A cysteine on a helix of the target, an antibiotic biosynthesis monooxygenase from Oceanospirillaceae, marks the site, with methionines, phenylalanines and acidic residues nearby. The binder is a nanobody. Every structure and outcome here reflects a computer's prediction of the interface, not a measurement.

Target sequence: MHTTLNATAANLNNSFEIIALQFRADVDFAAQETAMANLNAVVQTAEGFKSRDYYYSEENGHWIEFIVWENEAAAKAASKAMMRNDEAIAVFCLVDEKTMLFSHYQHKGGIAA

Starting nanobody: EVKLVESGGGLVQPGGSLRLSCAASGFTSNTRMMAWYRQTPGKQRDLVADILSSGITYYGDSVKGRFTISRDNTKNTVYLQMNSLKPEDTAVYYCTAKWLTAGGGIRVERSWGQGTQVTVSS

Predicted complex (target, then binder):
């Protein structure tokens, strides 16, 4: 039996936050890019923050964020802090709220090249 | 229960001014975006201006330089100063708020006022 770096007990407890959204039709793409980048400052100092990546699809005009938290408690605490954060509100006010999907996931497997 | 009540609408001649007010109640904090939208019959509501708790503002292109949004957090009130009014500014003006709530994650909440009529005609 052997363990890889990707299978530590700490990694098994990580919470994976995935958000899918579109911005309002009146928000140009440069403003969308700026808004998505501004969320880095919101999360990067939060306790338990591990990583944030975000992606855009020209095919359907959607953004996806992938945020890794140390555990679910850290993810939920960060969500509470966002309720009082003007920078987070400024970003999410540009979102078409009916398009937003937000969930937390546990890692269940993967492979690497 | 969040409530937004607009006031200050009316009839004004071209080139005139009006000041709209929106009184907000039912919020537990001032951390929210407040905005004015306007709507003419048969059209979607259009953004006029918005303002964050910090005082950062955005304006629609057709109103830049003529309209000023401001907020008084001690009175839970947002204002729209409308100067140099034109007939195309005629619409129902709606106050709205957006804020974030926690649940299983982040949710965006929105509330609308009932609207106030602004009519610009000679």
């Amino acid at each position: 039996m052997h363990t890889t770096l990707n299978a530590t007990a700490a990694n098994l407890n990580n919470s994976f936050e995935i958000i899918a959204l579109q911005f309002r039709a009146d928000v140009d793409f440069a403003a969308q890019e700026t808004a998505m980048a501004n969320l880095n400052a919101v999360v990067q100092t939060a306790e338990g923050f591990k990583s944030r990546d975000y992606y855009y699809s020209e095919e359907n005009g959607h953004w996806i964020e992938f945020i890794v938290w140390e555990n679910e408690a850290a993810a939920k605490a960060a969500s509470k802090a966002m309720m009082r954060n003007d920078e987070a509100i400024a970003v999410f006010c540009l979102v078409d709220e009916k398009t937003m999907l937000f969930s937390h996931y546990q890692h269940k497997g993967g492979i690497a090249a | 229960e969040v409530k937004l009540v607009e006031s200050g609408g009316g009839l004004v001649q071209p080139g005139g001014s009006l000041r709209l007010s929106c009184a907000a109640s039912g919020f537990t904090s001032n951390t929210r975006m407040m905005a004015w939208y306007r709507q003419t019959p048969g059209k979607q509501r259009d953004l006029v201006a918005d303002i964050l708790s910090s005082g950062i503002t955005y304006y629609g292109d057709s109103v830049k330089g003529r309209f000023t949004i401001s907020r008084d957090n001690t009175k839970n009130t947002v204002y729209l100063q409308m100067n140099s009014l034109k007939p195309e500014d005629t619409a129902v003006y709606y106050c709205t708020a957006k804020w974030l709530t926690a649940g299983g994650g982040i949710r965006v909440e929105r509330s609308w006022g009932q609207g106030t009529q602004v009519t610009v005609s000679s």

Numbering runs sequentially along each chain, without an antibody scheme. At the start, the binder's CDR1 rests against target R84, I89 and C93, and CDR2 meets target D86 and A90. CDR3 lays L100, A102, I106 and V108 over a largely nonpolar surface, while its K98 and R110 form salt bridges with target E97.

## Step 1: R32K

Modeling suggests that, upon R32K, the binder loses affinity for the target. R32 in CDR1 only grazes target I89, yet with lysine there the nanobody cannot be placed reliably. The charge is unchanged, and so marginal a contact does not explain the loss. The starting design remains the current lead.

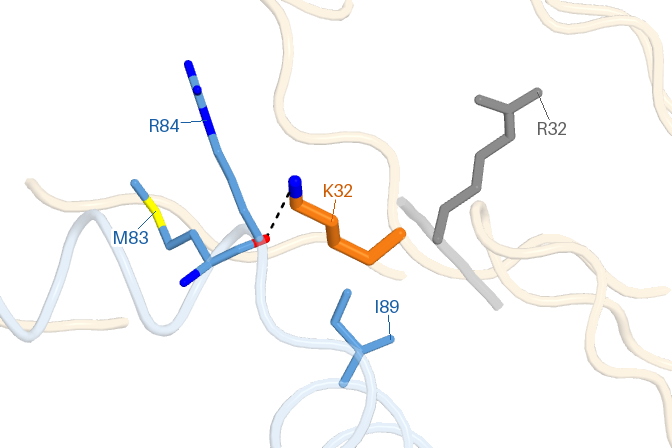
R32K beside target M83, R84 and I89, with the old side chain in gray, the new one in orange and target residues in blue. Throughout, dashed lines are the polar contacts of just the one model drawn; the text follows the consensus of the predictions, so the two can differ.

## Step 2: I56R

The I56R variant is predicted to associate about as readily as the current lead. I56 in CDR2 has no lasting contact with the target, whereas arginine forms a salt bridge with target E87. The cost of drawing both charges out of water may offset their attraction. The substitution is not kept.

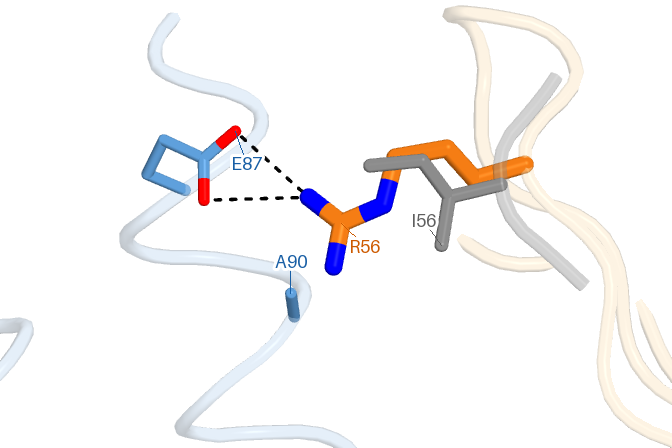
I56R with target E87 and A90.

## Step 3: T31E

The T31E substitution compromises predicted affinity. T31 in CDR1 lies against target R84 and I89, and the glutamate variant has no dependable binding position. Although glutamate could in principle pair with R84, its charge may sit poorly beside nonpolar I89. The current lead stands.

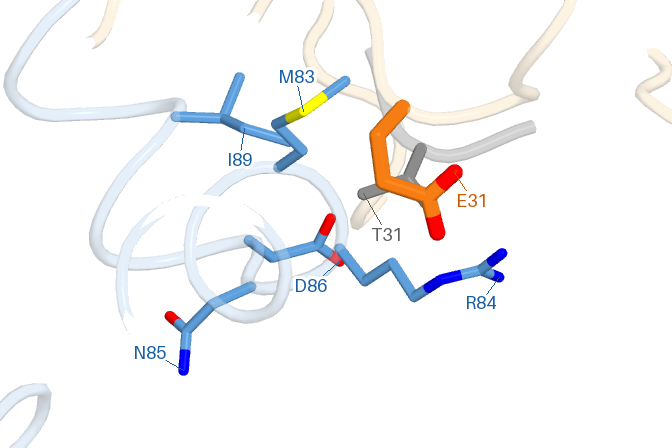
T31E with target M83, R84, N85, D86 and I89.

## Step 4: S53N, I56R, A102L

Together, S53N, I56R and A102L appear highly beneficial to modeled binding. In CDR3, A102 touches only target M83, while the longer leucine also reaches target K80, whose hydrocarbon stem can suit a nonpolar partner. Binder R56 again pairs with target E87. Meanwhile, binder positions 53 and 54 give up their hydrogen bonds to target D86, leaving N53 without a regular partner.

Elsewhere, binder T31 trades its contact with target R84 for a hydrogen bond to the backbone of target M83. Binder L52 gains target C93, and binder I106 gains target M83. Broader nonpolar packing plausibly outweighs the lost hydrogen bonds, but no single substitution can take the credit. All three enter the current lead.

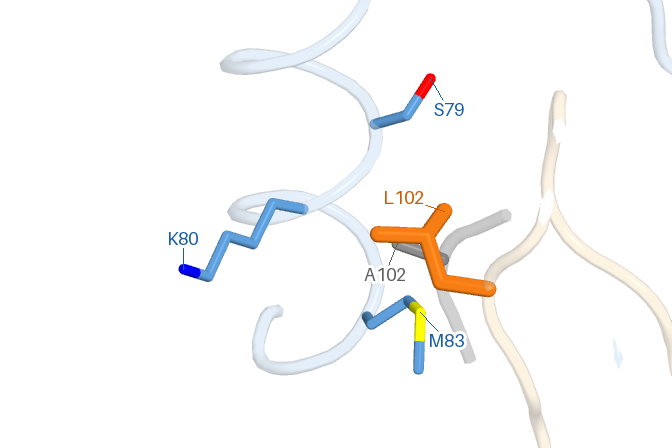
A102L with target S79, K80 and M83.

## Step 5: M33Q, R56K, G105A

As for M33Q, R56K and G105A, the nanobody ends up binding far worse in the prediction, with no trustworthy placement. In the current lead, M33 presses on target I89 and C93, R56 pairs with target E87, and G105 skims target F102 and H104. Glutamine adds polarity, lysine shortens the reach of the charge, and alanine restricts the backbone. Any of these could be responsible, and none is kept.

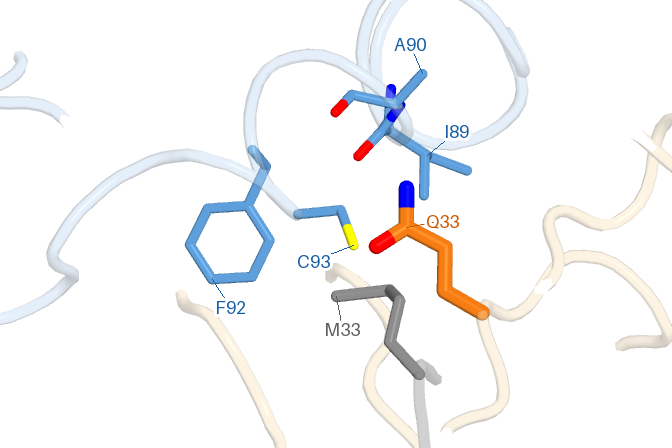
M33Q with target I89, A90, F92 and C93.

## Step 6: S54D

Modeling suggests that, upon S54D, the binder gains affinity. S54 in CDR2 hardly meets target D86, and aspartate puts a negative charge close to that acid, which would ordinarily be unfavorable. However, binder R56 gains a hydrogen bond to the backbone of D86, so a small adjustment of the loop may more than repay the repulsion. S54D joins the current lead.

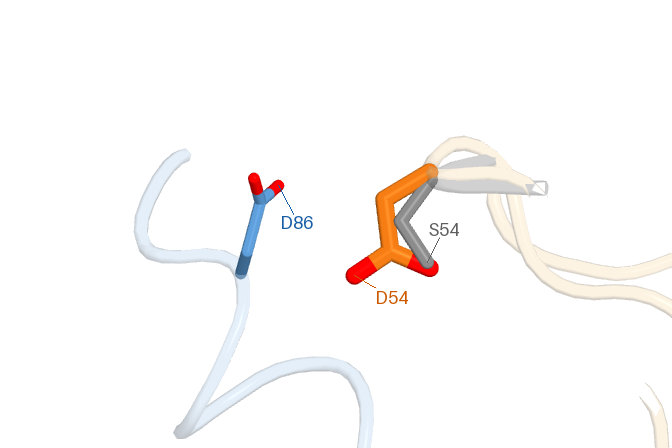
S54D with target D86.

## Step 7: T101P, I106L, V108A

The variant carrying T101P, I106L and V108A is predicted to associate far less readily than the current lead, and its position on the target is uncertain. Before the change, binder I106 nestles among target S79, M82, M83, F92 and F102, and binder V108 meets target F92, E97 and M100. Binder T101 just brushes target M83. Altered branching at 106, lost bulk at 108 or a proline constraint on CDR3 could each spoil the fit. All are set aside.

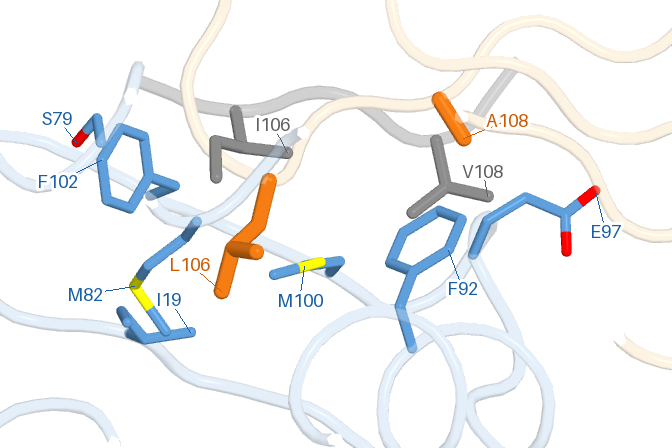
I106L and V108A with target I19, S79, M82, F92, E97, M100 and F102.

## Step 8: L52R, I106A

The L52R and I106A pair severely compromises computed affinity, leaving no convincing bound arrangement. Binder L52 covers target A90 and C93, a small nonpolar surface that probably suits arginine poorly. Alanine at 106 removes most of the side chain lying among target M82, M83, F92 and F102. The two effects cannot be separated, and the current lead is unchanged.

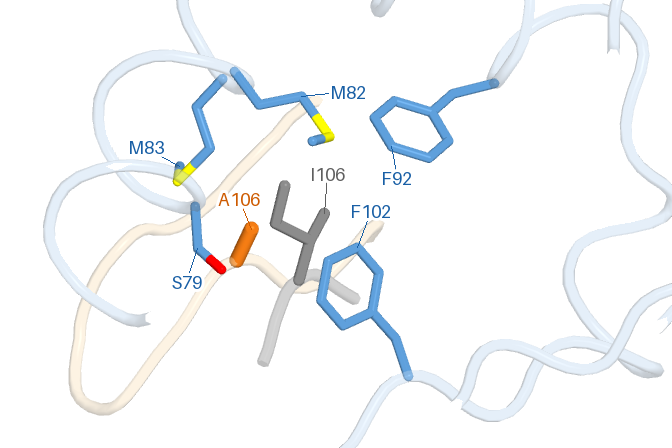
I106A, with the variant laid onto the earlier design's pose, beside target S79, M82, M83, F92 and F102.

## Step 9: R32K

Made in the current lead, R32K appears beneficial to predicted binding. Binder R32 by now sits against target I89, and lysine does the same, so the contacts do not explain the gain. The same substitution fares worse in step 1, which suggests that its effect depends on the changes adopted since. K32 is carried forward.

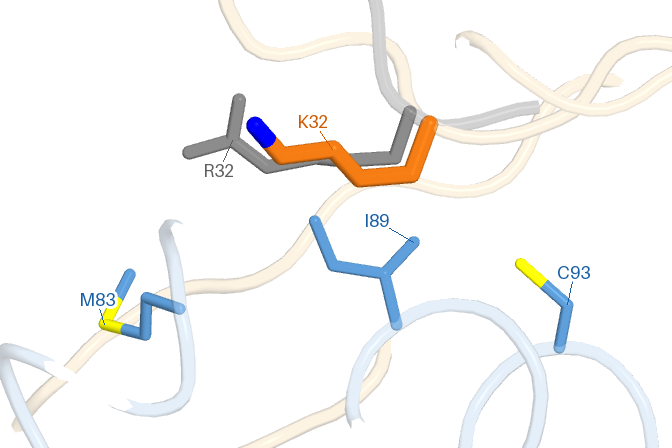
R32K with target M83, I89 and C93.

## Step 10: T101Q, V108T

With T101Q and V108T, the nanobody ends up with much weaker modeled binding. Binder position 101 stays at the fringe of target M83 either way. V108 contacts target F92, E97 and M100, but threonine retains only E97, and a new contact between binder L102 and target S79 does not compensate. Threonine swaps a methyl of valine for a hydroxyl, so lost nonpolar packing is the likelier cause, though it is not isolated. Neither substitution is kept.

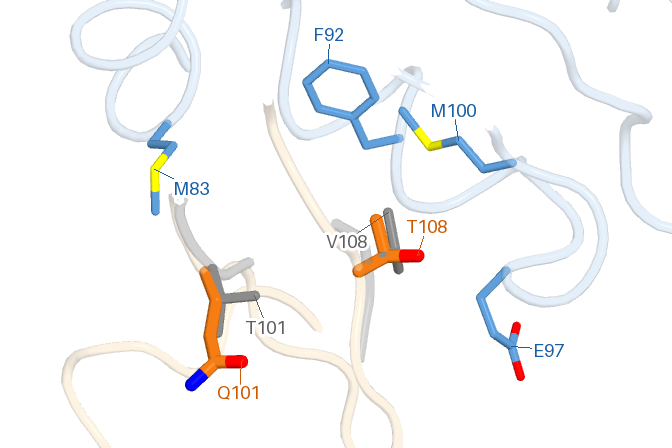
V108T and T101Q with target M83, F92, E97 and M100.

## Step 11: K98R, R110V

Modeling suggests that, upon K98R and R110V, the binder gains affinity. Like the lysine, R98 forms a salt bridge with target E97 and a hydrogen bond to the backbone of target V95. It drops the hydrogen bond to the backbone of target C93 and instead lies against C93 and target R24. Flat guanidinium groups can stack despite their like charge, which may make R24 an easier neighbor for arginine.

Binder V110 loses the salt bridge that R110 makes with target E97 but stays in contact with it. Framework Y37 gains a hydrogen bond to target D26, while binder V108 loses target M100. Both substitutions pass into the current lead, their separate contributions unknown.

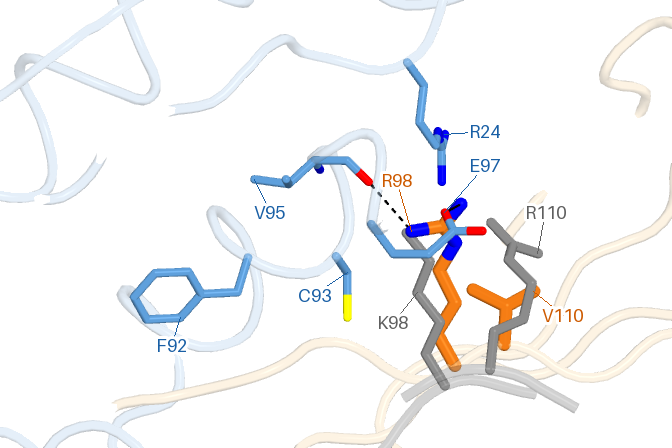
K98R and R110V with target R24, F92, C93, V95 and E97.

## Step 12: R56A

The R56A variant is expected to associate far less readily than the current lead. Alanine loses both the salt bridge to target E87 and the hydrogen bond to the backbone of target D86, with nothing stable in their place. Arginine makes little difference in step 2, so its value probably depends on the surrounding CDR2 arrangement and the added backbone bond. R56 stays.

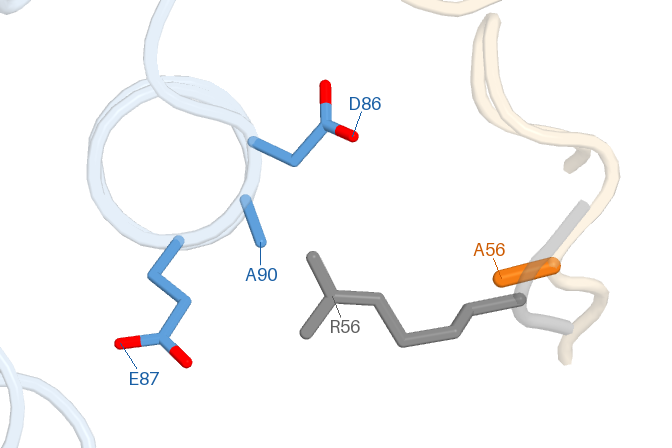
R56A with target D86, E87 and A90.

## Step 13: L100W, T101S, G104P

The combination of L100W, T101S and G104P sharply reduces predicted affinity. Locally, little is lost: tryptophan keeps the leucine's contacts with target M83 and F92 and adds I89, position 101 still grazes M83, and position 104 retains its backbone hydrogen bond to target H104. Farther away, binder Y37, R98 and V108 part from target D26, R24 and F92, respectively. The bulky ring or the stiffer loop may shift the whole nanobody. The current lead stands.

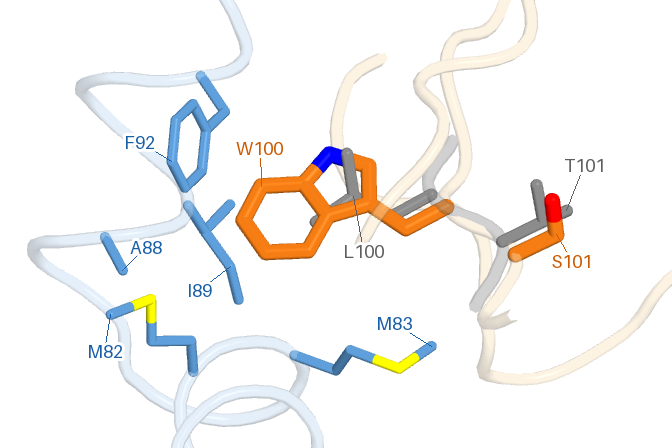
L100W and T101S with target M82, M83, A88, I89 and F92.

## Step 14: R98P

R98P appears highly detrimental to computed binding, and the variant cannot be located on the target with any certainty. Proline cannot reproduce the arginine's salt bridge to target E97 or its hydrogen bond to target V95, and offers little surface for target R24 and C93. It may also distort the base of CDR3. R98 is retained.

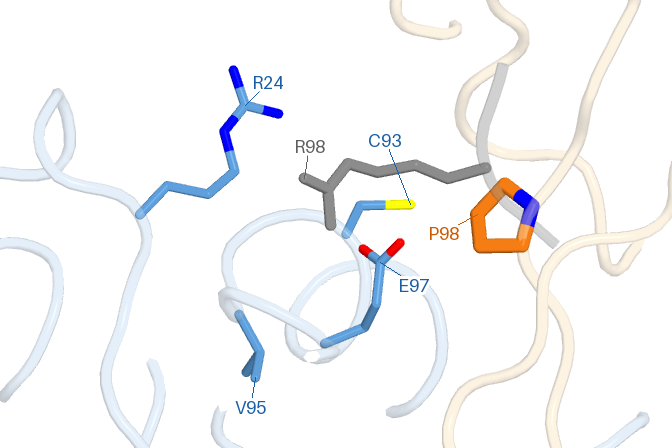
R98P with target R24, C93, V95 and E97.

## Step 15: I106E

As for I106E, the nanobody is predicted to bind far worse, and no reliable complex emerges. Binder I106 is surrounded by target M82, M83, F92 and F102, none of which can balance a negative charge. Burying a carboxylate there is probably too costly. I106 remains in the current lead.

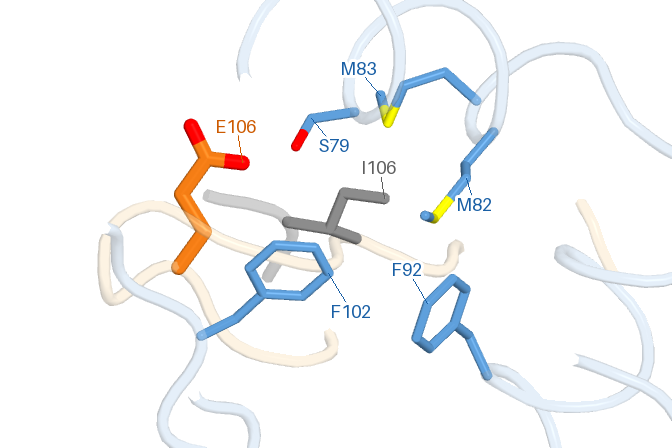
I106E, with the variant laid onto the earlier design's pose, beside target S79, M82, M83, F92 and F102.

## Step 16: V108W

Modeling suggests that, upon V108W, the binder loses much of its affinity. Tryptophan keeps the valine's contacts with target F92 and E97, reaches target C93 and hydrogen bonds to the backbone of F92. However, framework Y37 and L47 both lose target D26, and binder R98 no longer rests on target R24. The large ring seems to gain local contacts by prying away another part of the interface. It is not kept.

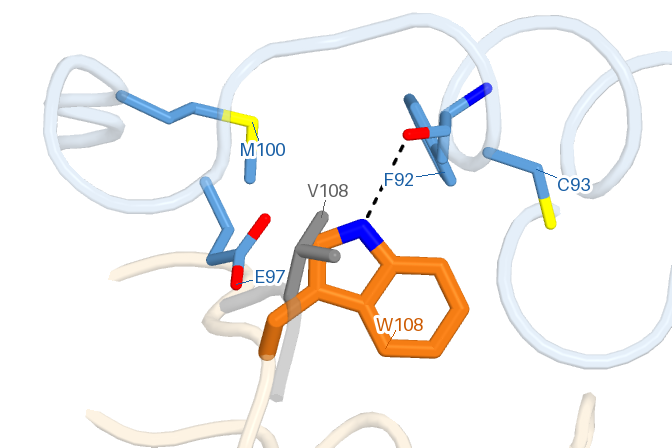
V108W with target F92, C93, E97 and M100.

## The final design

The best design is the one from step 11, carrying R32K, S53N, S54D, I56R, K98R, A102L and R110V. It is predicted to bind far better than the start, and its interface is modeled with confidence.

Final nanobody: EVKLVESGGGLVQPGGSLRLSCAASGFTSNTKMMAWYRQTPGKQRDLVADILNDGRTYYGDSVKGRFTISRDNTKNTVYLQMNSLKPEDTAVYYCTARWLTLGGGIRVEVSWGQGTQVTVSS

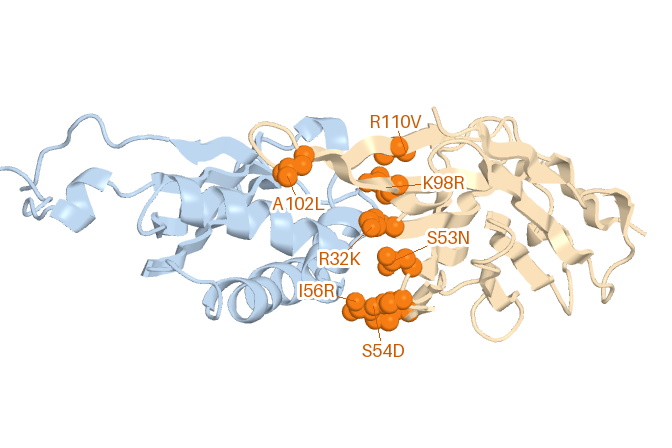
The whole final complex, with the target in pale blue, the binder in pale orange and side chains that differ from the start as orange spheres.

## What this target wants

The predictions favor medium-sized aliphatic side chains in CDR3 over the patch around target M82, M83, F92 and F102. Binder I106 and V108 have the most direct support, while L100 and L102 are tested only in combinations. The same caution applies to binder M33 and L52, which cover target C93.

Around this core, the predictions favor arginines that reach both an acid and the target backbone: binder R56 with target E87 and D86, and binder R98 with target E97 and V95. Binder Y37 and L47 extend the interface to target D26, and binder D50 pairs with target R24. Binder K32 and D54 help in the designs that adopt them, for less clear reasons.

The models disfavor negative charge at binder 106 or, in the starting design, at 31, as well as removal of either arginine and a large ring at 108. Combinations that shrink position 108, make it polar or put tryptophan at 100 also fare badly, as does every variant with a new CDR3 proline. Extra local contacts are predicted to be a poor trade when they cost the contacts with target R24 and D26.